# Minibinder variants against a cupin type-2 domain protein

The target is a cupin type-2 domain-containing protein from Pseudomonadota.

Target sequence: MSRFPMLCLALCLATGTAAAGEGPPQPSVTPLMTQPLQDYPGKEVAVIVVDYPPGGADPVHRHNAHGFVYVLQGSIVMGVRGGQPVTLGPGQTFHEGPDDVHTIGRNASAAEPARFLVFLLKNRGEAILTPQR

Starting binder: DEQVKQIKEQFKGMSEEELNILFNGMEAINKYMAKQLKGNPKIKKAEKLAKKLKKDVKEKGTANPKDFLKLMKLLAELMVEAYEKQKAQQ

Modelled complex:
């Protein structure tokens, strides 16, 4: 078993599947911090930065958490099931709760990237994002 | 003590830009909560902590882990209170 990725060409071919290239460009997620809340057993705060490439979008999902979005760069469209979608620019915010389904999360631009911070008050051991049908 | 030590190590691994992103975001949460929870005493406490954290990053390139923990707890509580108030008004 070789542990050297000296065959980067093979990895590029494997990552170039047609299925991966047909949806919107995928967001990238950078964890900044996760901290348990000692006074609230089973709860934690997770803080992430999300980058949307131009035209990027999230699938429909839920966080099962109190979530707070803060836009750093570019413009995004955010919405939950049963609510009106909103377009947000830098310094603007979006708030969702544990019962919300995040139905719209996308870059508002096909030409420019977007970046935002997410604070999640969540249950420990649960995923940050759970896909929804 | 253990949590403070872990946060101190996490801050060492974060750039000044990442620390600014974190604390500007926490300040934005508190400003949102101030609109939702007018008069809640946690708002002023969180405001003072957010300002101190931001000032420390600007002047010292780092931040006090204990101040961060206090702010994180206050904001978590405020986020829950604001959400439940909004749900109760529907």
């Amino acid at each position: 078993m070789s542990r050297f990725p000296m065959l980067c060409l093979a990895l590029c071919l494997a990552t170039g599947t047609a299925a991966a290239g047909e949806g919107p460009p995928q967001p990238s997620v950078t964890p900044l911090m996760t901290q348990p809340l000692q006074d609230y057993p089973g709860k934690e705060v997770a803080v992430i930065v999300v980058d949307y490439p131009p035209g990027g979008a999230d699938p429909v999902h839920r966080h099962n958490a109190h979530g707070f979005v803060y836009v750093l760069q570019g413009s995004i469209v955010m919405g939950v099931r049963g609510g009106q979608p909103v377009t947000l620019g830098p310094g603007q915010t979006f708030h969702e709760g544990p019962d919300d389904v995040h139905t719209i999360g996308r870059n508002a631009s096909a030409a420019e990237p977007a970046r935002f911070l997410v604070f999640l008050l969540k249950n420990r051991g649960e995923a940050i994002l759970t896909p929804q049908r | 003590d253990e949590q403070v030590k872990q946060i101190k190590e996490q801050f060492k691994g974060m750039s000044e830009e990442e620390l600014n992103i974190l604390f500007n975001g926490m300040e934005a949460i508190n400003k949102y909560m101030a609109k939702q929870l007018k008069g809640n005493p946690k708002i002023k406490k969180a405001e003072k902590l957010a300002k101190k954290l931001k000032k420390d990053v600007k002047e010292k390139g780092t931040a006090n882990p204990k101040d961060f923990l206090k702010l994180m707890k206050l904001l978590a509580e405020l986020m829950v209170e604001a959400y439940e108030k909004q749900k109760a008004q529907q």

All structures and outcomes here are computed predictions, not measurements, and real binding may differ.

## 1. I7P and M79H

The predicted affinity with I7P and M79H is compromised relative to the starting design, which remains the baseline. In that design, the binder's Ile7 in helix 1 rests against target Gln35, and its Met79 in helix 4 lies on target His66 and Phe68. The variant cannot be placed reliably on the target, so its contacts are unknown. Proline may disrupt the helix, and histidine may fit between the target's rings less readily than flexible methionine.

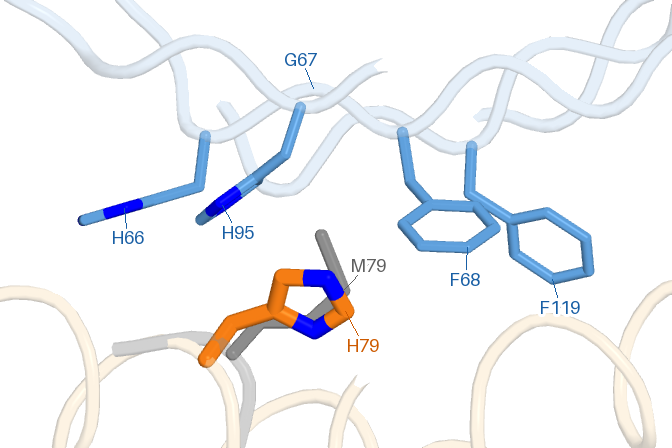
M79H overlaid on the baseline pose, with the old side chain in gray, the new one in orange, and target residues including His66, Phe68 and Phe119 in blue. In every panel, a dashed line is a polar contact in that particular model; a bond that most other predictions lack is treated as absent in the text.

## 2. Q3M and L22F

After Q3M and L22F, the binder is expected to lose affinity relative to the baseline. The binder's Gln3 hydrogen-bonds to the backbone of target Pro36, while its Leu22 in helix 2 sits against target Val47 and Phe119. No dependable arrangement emerges for the variant. Methionine lacks glutamine's hydrogen-bonding amide and phenylalanine may crowd the leucine site, so either swap could be responsible.

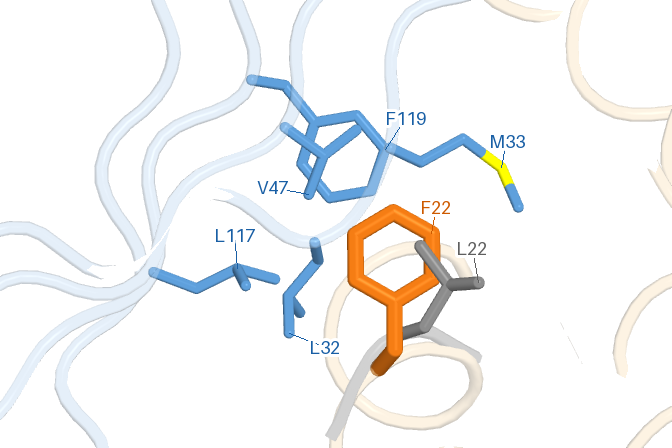
L22F on the baseline pose, with target Val47, Leu117 and Phe119.

## 3. Q10I and I29E

With Q10I and I29E, modelled affinity is diminished versus the baseline. Before the swaps, binder Gln10 leans on target Met33, and binder Ile29 covers target Phe68 and Phe119. The variant's position is uncertain. A carboxylate beside those aromatic rings could be costly to bury, though the branched side chain at position 10 may also contribute.

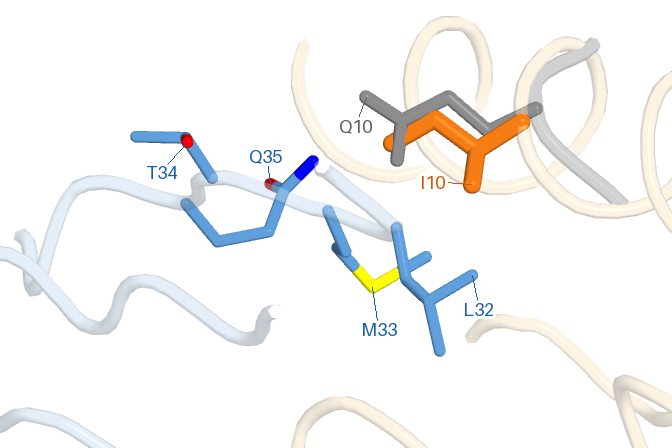
Q10I on the baseline pose, with target Met33, Thr34 and Gln35.

## 4. I7H and Q86Y

If I7H and Q86Y are made, the binder is predicted to bind the target worse. Histidine replaces the aliphatic side chain lying against target Gln35, while tyrosine replaces a helix 4 glutamine that only grazes target His95. The new contacts cannot be trusted. Losing Ile7 is a plausible cause, as in variant 1, but neither variant isolates it.

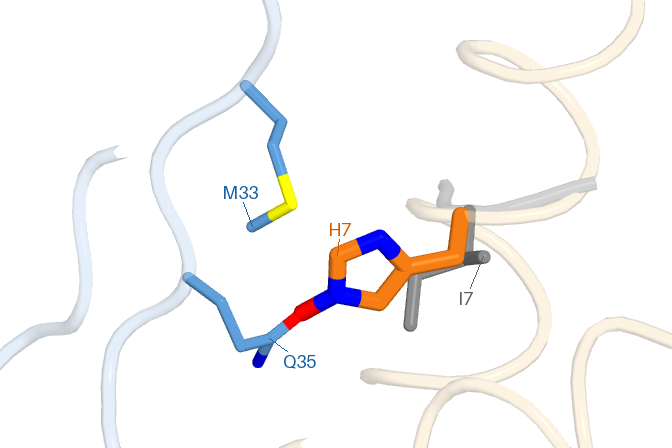
I7H with target Met33 and Gln35.

## 5. M14E and V80S

The variant with M14E and V80S is computed to bind less tightly than the baseline. The binder's Met14, in a loop, brushes target Leu32 and Met33, and its Val80 in helix 4 meets target His66. Both swaps trade a nonpolar side chain for a polar one, which may weaken these contacts. The model gives no reliable complex in which to check this.

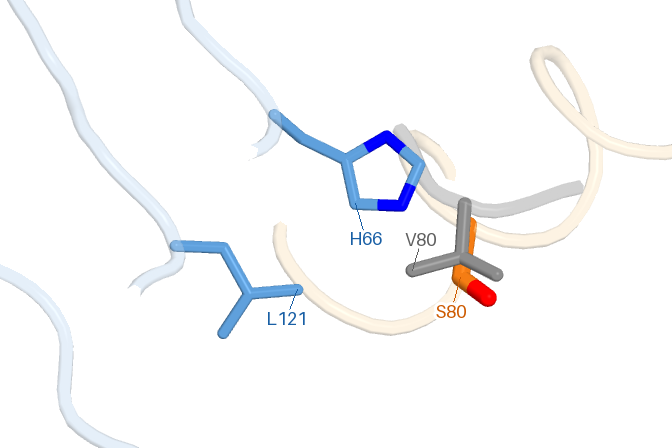
V80S with target His66 and Leu121.

## 6. I7N and N24L

Against the baseline, I7N and N24L are predicted to make a poorer binder. The binder again gives up the isoleucine beside target Gln35, along with Asn24 in helix 2, which has only a glancing contact with target Tyr70. How the variant sits is unresolved. Asparagine is more polar than isoleucine and less suited to a helix, which could explain the loss, although the effect of the new leucine is unknown.

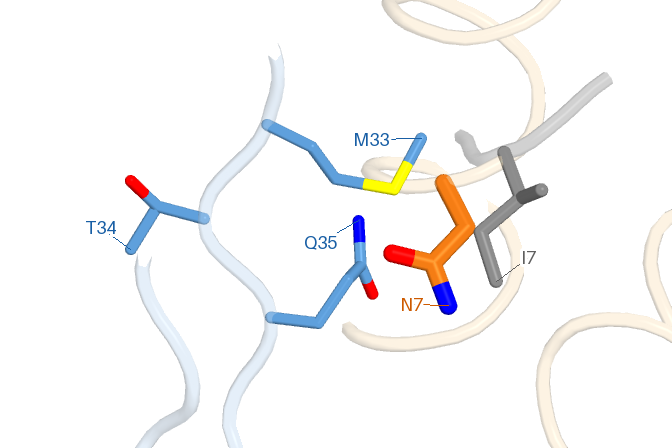
I7N on the baseline pose, with target Met33, Thr34 and Gln35.

## 7. I21F and G25W

Expected affinity is compromised by I21F and G25W. In helix 2 of the baseline, Ile21 nestles against target Leu72 and Leu117, and Gly25 lies just within reach of target Tyr70 and Leu117. The variant finds no convincing placement. Large aromatic rings on successive turns probably need more room than this surface offers.

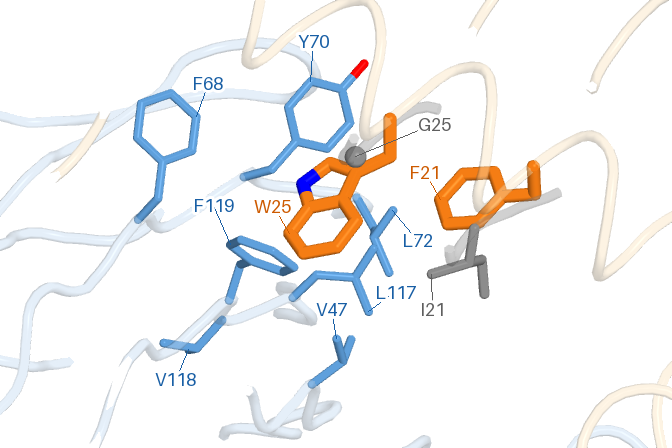
G25W and I21F with target Tyr70, Leu72, Leu117 and Phe119.

## 8. I29T and Y83A

After I29T and Y83A, the model shows a loss in affinity relative to the baseline. Threonine offers less nonpolar surface than Ile29 presents to target Phe68 and Phe119. Alanine removes the ring of binder Tyr83, which spans target His66, His95, Gly97 and Pro98 from helix 4. Reduced packing is a reasonable inference, but the variant's geometry is too uncertain to confirm it.

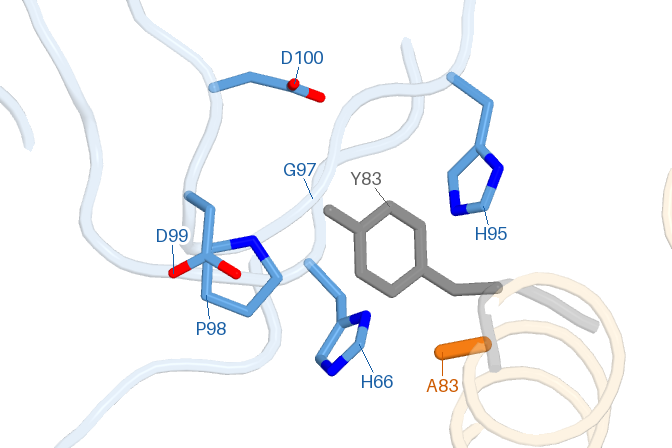
Y83A on the baseline pose, with target His66, His95, Gly97 and Pro98.

## 9. Q10L and E77K

Q10L and E77K leave predicted affinity diminished versus the baseline. Binder Gln10 originally contacts target Met33, and binder Glu77 in helix 4 both lies against target Tyr40 and hydrogen-bonds to it. The variant has no well-defined binding mode. Lysine reverses the charge and cannot accept a hydrogen bond as glutamate does, which may matter, as may the loss of the amide at position 10.

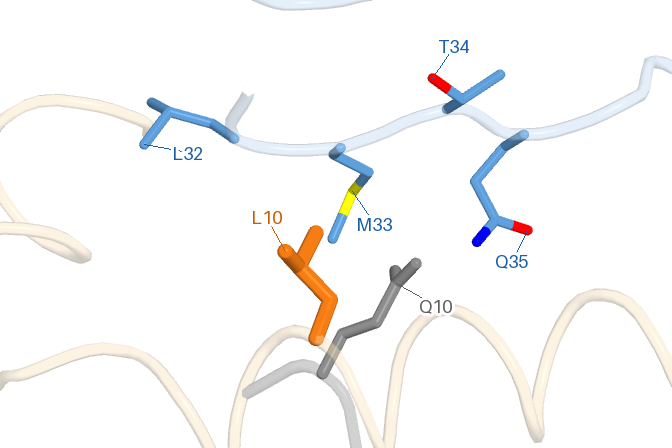
Q10L on the baseline pose, with target Met33, Thr34 and Gln35.

## 10. K73M and Y83I

If K73M and Y83I are made, the binder is expected to bind worse. In helix 4, methionine removes the charge that Lys73 uses in a salt bridge with target Asp39. Isoleucine replaces the broad ring lying across target His66, His95, Gly97 and Pro98. Either loss could account for the result, and the new contacts cannot be read with confidence.

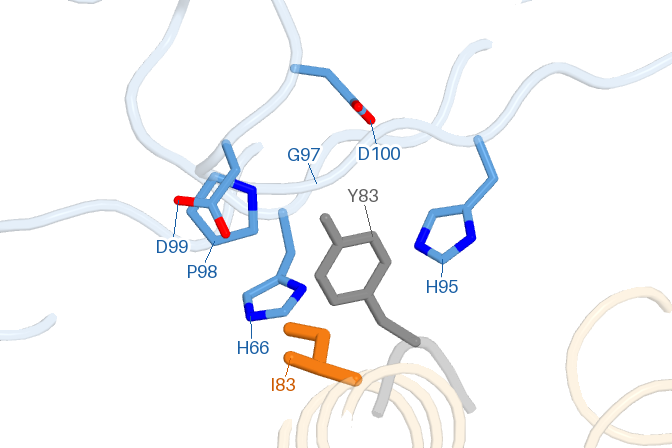
Y83I on the baseline pose, with target His66, His95, Gly97 and Pro98.

## 11. M14F and G25A

The variant with M14F and G25A is predicted to bind more tightly than the baseline. Marginal contacts become firm ones: binder Phe14 settles onto target Leu32 and Met33, and binder Ala25 onto target Tyr70 and Leu117. The binder's Gln6 also gains a hydrogen bond to target Gln35.

The ring and the methyl group seem to fill gaps over nonpolar surface, with alanine fitting where tryptophan may not. Alanine should also steady helix 2 better than glycine. The credit cannot be divided, and both swaps enter the baseline.

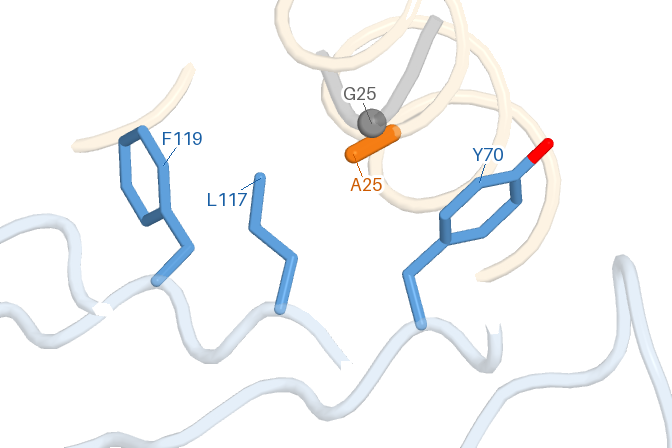
G25A with target Tyr70, Leu117 and Phe119.

## 12. Q3E and I21E

Against the new baseline, Q3E and I21E are predicted to make a far better binder. In that baseline, binder Gln3 lies against target Gln38 and hydrogen-bonds to its backbone and side chain. Glu3 keeps the packing and the backbone bond but loses the side-chain bond. Binder Glu21 touches target Leu72, as Ile21 does.

These contacts do not explain so large a gain. The added negative charge might suit the lysine-rich binder itself, but that is conjecture. Both swaps are carried forward.

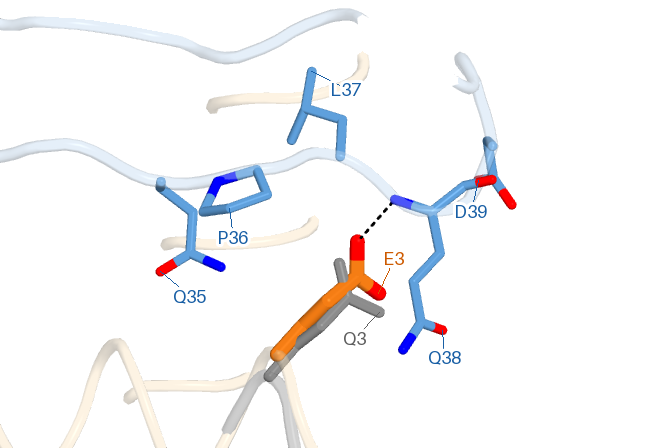
Q3E with target Pro36, Leu37, Gln38 and Asp39.

## 13. E17F and A28V

Modelled affinity is severely compromised by E17F and A28V. Position 17 in helix 2 has no lasting target contact before or after. Binder Val28 keeps alanine's contact with target Tyr70 and adds target Thr93, which binder Tyr32 now also reaches. In helix 4, however, binder Met72 and Lys73 lose their packing against target Leu37 and Asp39, respectively. The bulkier valine may shift the binder, though an effect of the phenylalanine cannot be excluded.

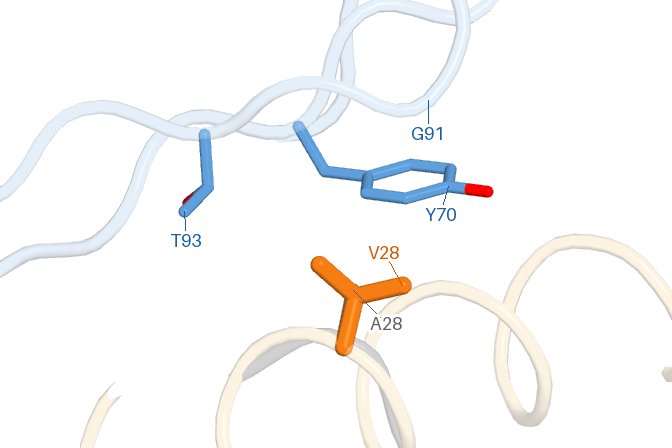
A28V with target Tyr70, Gly91 and Thr93.

## 14. E17M and I29K

After E17M and I29K, the binder is expected to gain affinity over the baseline. Binder Met17, like the glutamate, makes no sustained contact. Where binder Ile29 meets target Phe68 and Phe119, Lys29 runs along target Phe68 and His95 and hydrogen-bonds to the histidine. Binder Leu22 picks up target Leu117. Meanwhile, binder Tyr32 and Met33 lose touch with target Phe68, and binder Lys73 loses its packing with target Asp39 while keeping the salt bridge.

Lysine may suit this site because its long hydrocarbon stem covers the ring while its tip reaches a polar partner, a combination the shorter glutamate and threonine may not manage. Its effect is not separated from that of E17M, and both swaps join the baseline.

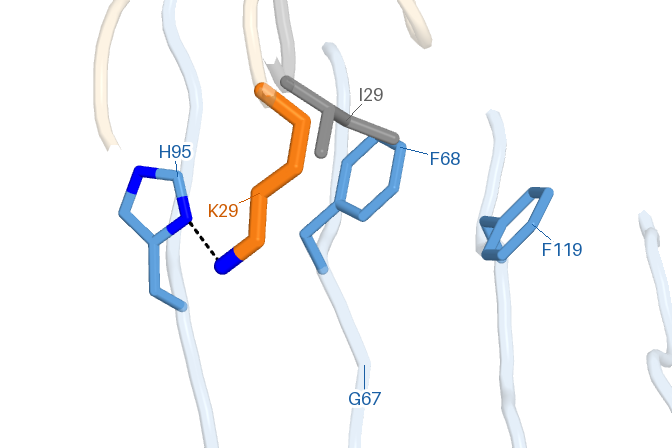
I29K with target Phe68, His95 and Phe119.

## 15. E9P and N24T

With E9P and N24T, computed affinity is greatly diminished versus the baseline. Binder Glu9 has no regular partner on the target, while binder Asn24 by now rests on target Tyr70. The variant cannot be positioned with any certainty. Proline could break helix 1 without touching the target, and branched threonine may fit poorly against the tyrosine.

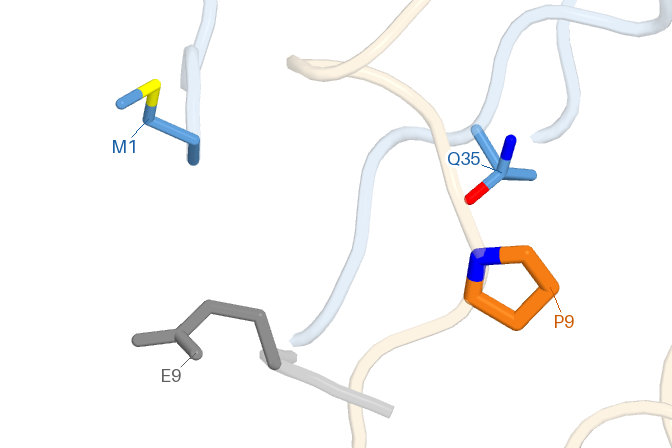
E9P on the baseline pose, with target Met1 and Gln35.

## 16. Q10N and Y83L

If Q10N and Y83L are made, the binder is predicted to bind far worse. In this baseline, binder Gln10 touches target Met33 and hydrogen-bonds to target Gln35 and the Thr34 backbone. Asn10 keeps only the Met33 contact. Binder Leu83 still meets target His66 and Pro98, but loses the tyrosine's contact with target Gly97 and its hydrogen bond to target Asp99. Both replacements appear to lack the reach of the originals, and leucine has no hydroxyl. A new contact between binder Met72 and target Phe119 does not compensate.

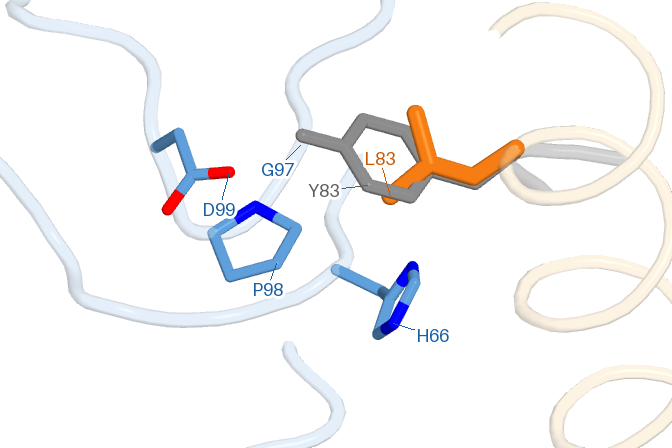
Y83L with target His66, Gly97, Pro98 and Asp99.

## 17. L22D and A25D

The variant with L22D and A25D is modelled as binding much less tightly than the baseline. Binder Leu22 sits against target Val47 and Leu117, and binder Ala25 against target Phe68, Tyr70 and Leu117. No trustworthy complex results from the swaps. Aspartates on this largely nonpolar patch would probably have to shed water without finding an opposite charge.

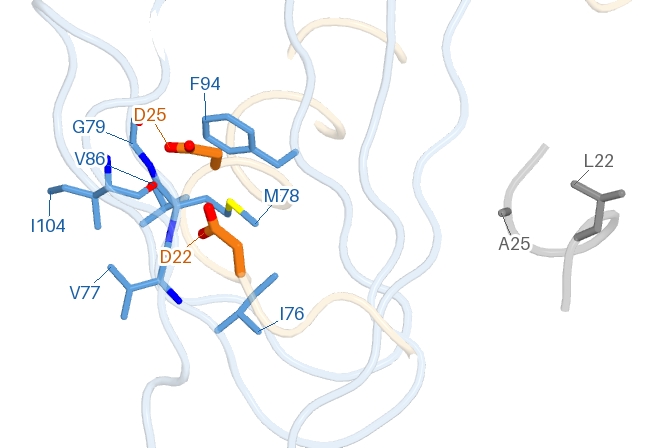
L22D and A25D on the baseline pose, with target Ile76, Met78, Val86 and Phe94.

## 18. A25E and Y32I

Against the baseline, A25E and Y32I are predicted to make a far poorer binder. Glutamate replaces the methyl group tucked against target Phe68, Tyr70 and Leu117, and isoleucine replaces the helix 2 tyrosine lying on target His95. The variant's contacts are undetermined. Alongside the tryptophan and aspartate variants, this suggests that position 25 tolerates neither bulk nor charge, though each comes with a second swap.

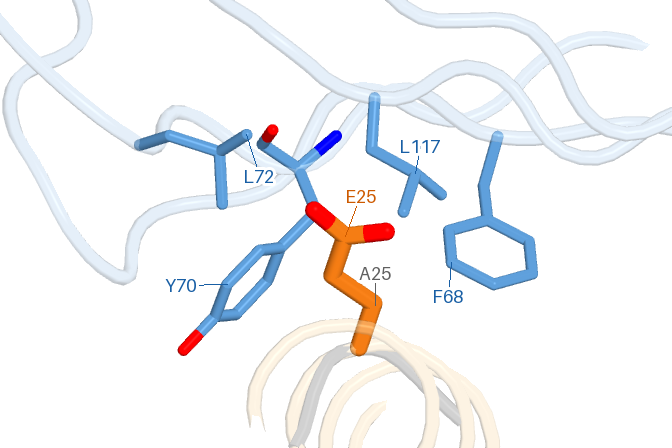
A25E on the baseline pose, with target Phe68, Tyr70, Leu72 and Leu117.

## The final design

The best design is variant 14, which carries Q3E, M14F, E17M, I21E, G25A and I29K. It is predicted to bind far better than the starting design, and its interface is modelled with confidence.

Final binder: DEEVKQIKEQFKGFSEMELNELFNAMEAKNKYMAKQLKGNPKIKKAEKLAKKLKKDVKEKGTANPKDFLKLMKLLAELMVEAYEKQKAQQ

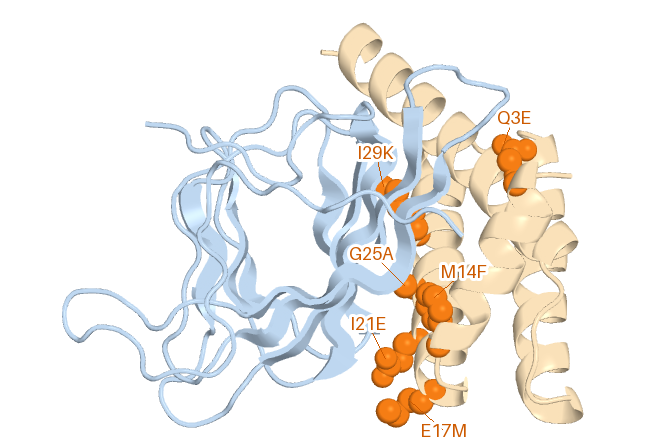
The whole final complex, with the target in pale blue, the binder in pale orange and the side chains that differ from the start as orange spheres.

## What this target wants from a binder

Because the swaps come in pairs, preferences at single positions are inferred. Over the target's strands, the predictions favor nonpolar side chains sized to the space available. These are the binder's Phe14 on target Leu32 and Met33, its Leu22 on target Val47 and Leu117, and its small Ala25 and Ala28 against target Tyr70. The binder's Ile7, Met72, Met79 and Val80 extend this packing.

Around that patch, the predictions favor long side chains with polar tips. Binder Gln10 reaches target Thr34 and Gln35, binder Lys29 reaches target His95, and binder Tyr83 covers target His66 and Pro98 while bonding to target Asp99. The binder's Lys73 and Glu77 pair with target Asp39 and Tyr40, respectively. Glutamates at binder positions 3 and 21 are strongly favored as a pair, for reasons the contacts leave open.

The predictions disfavor proline in helix 1, acidic residues at binder positions 14, 22, 25 and 29, anything bulky at 25 or 28, and shorter replacements for the binder's Gln10 and Tyr83.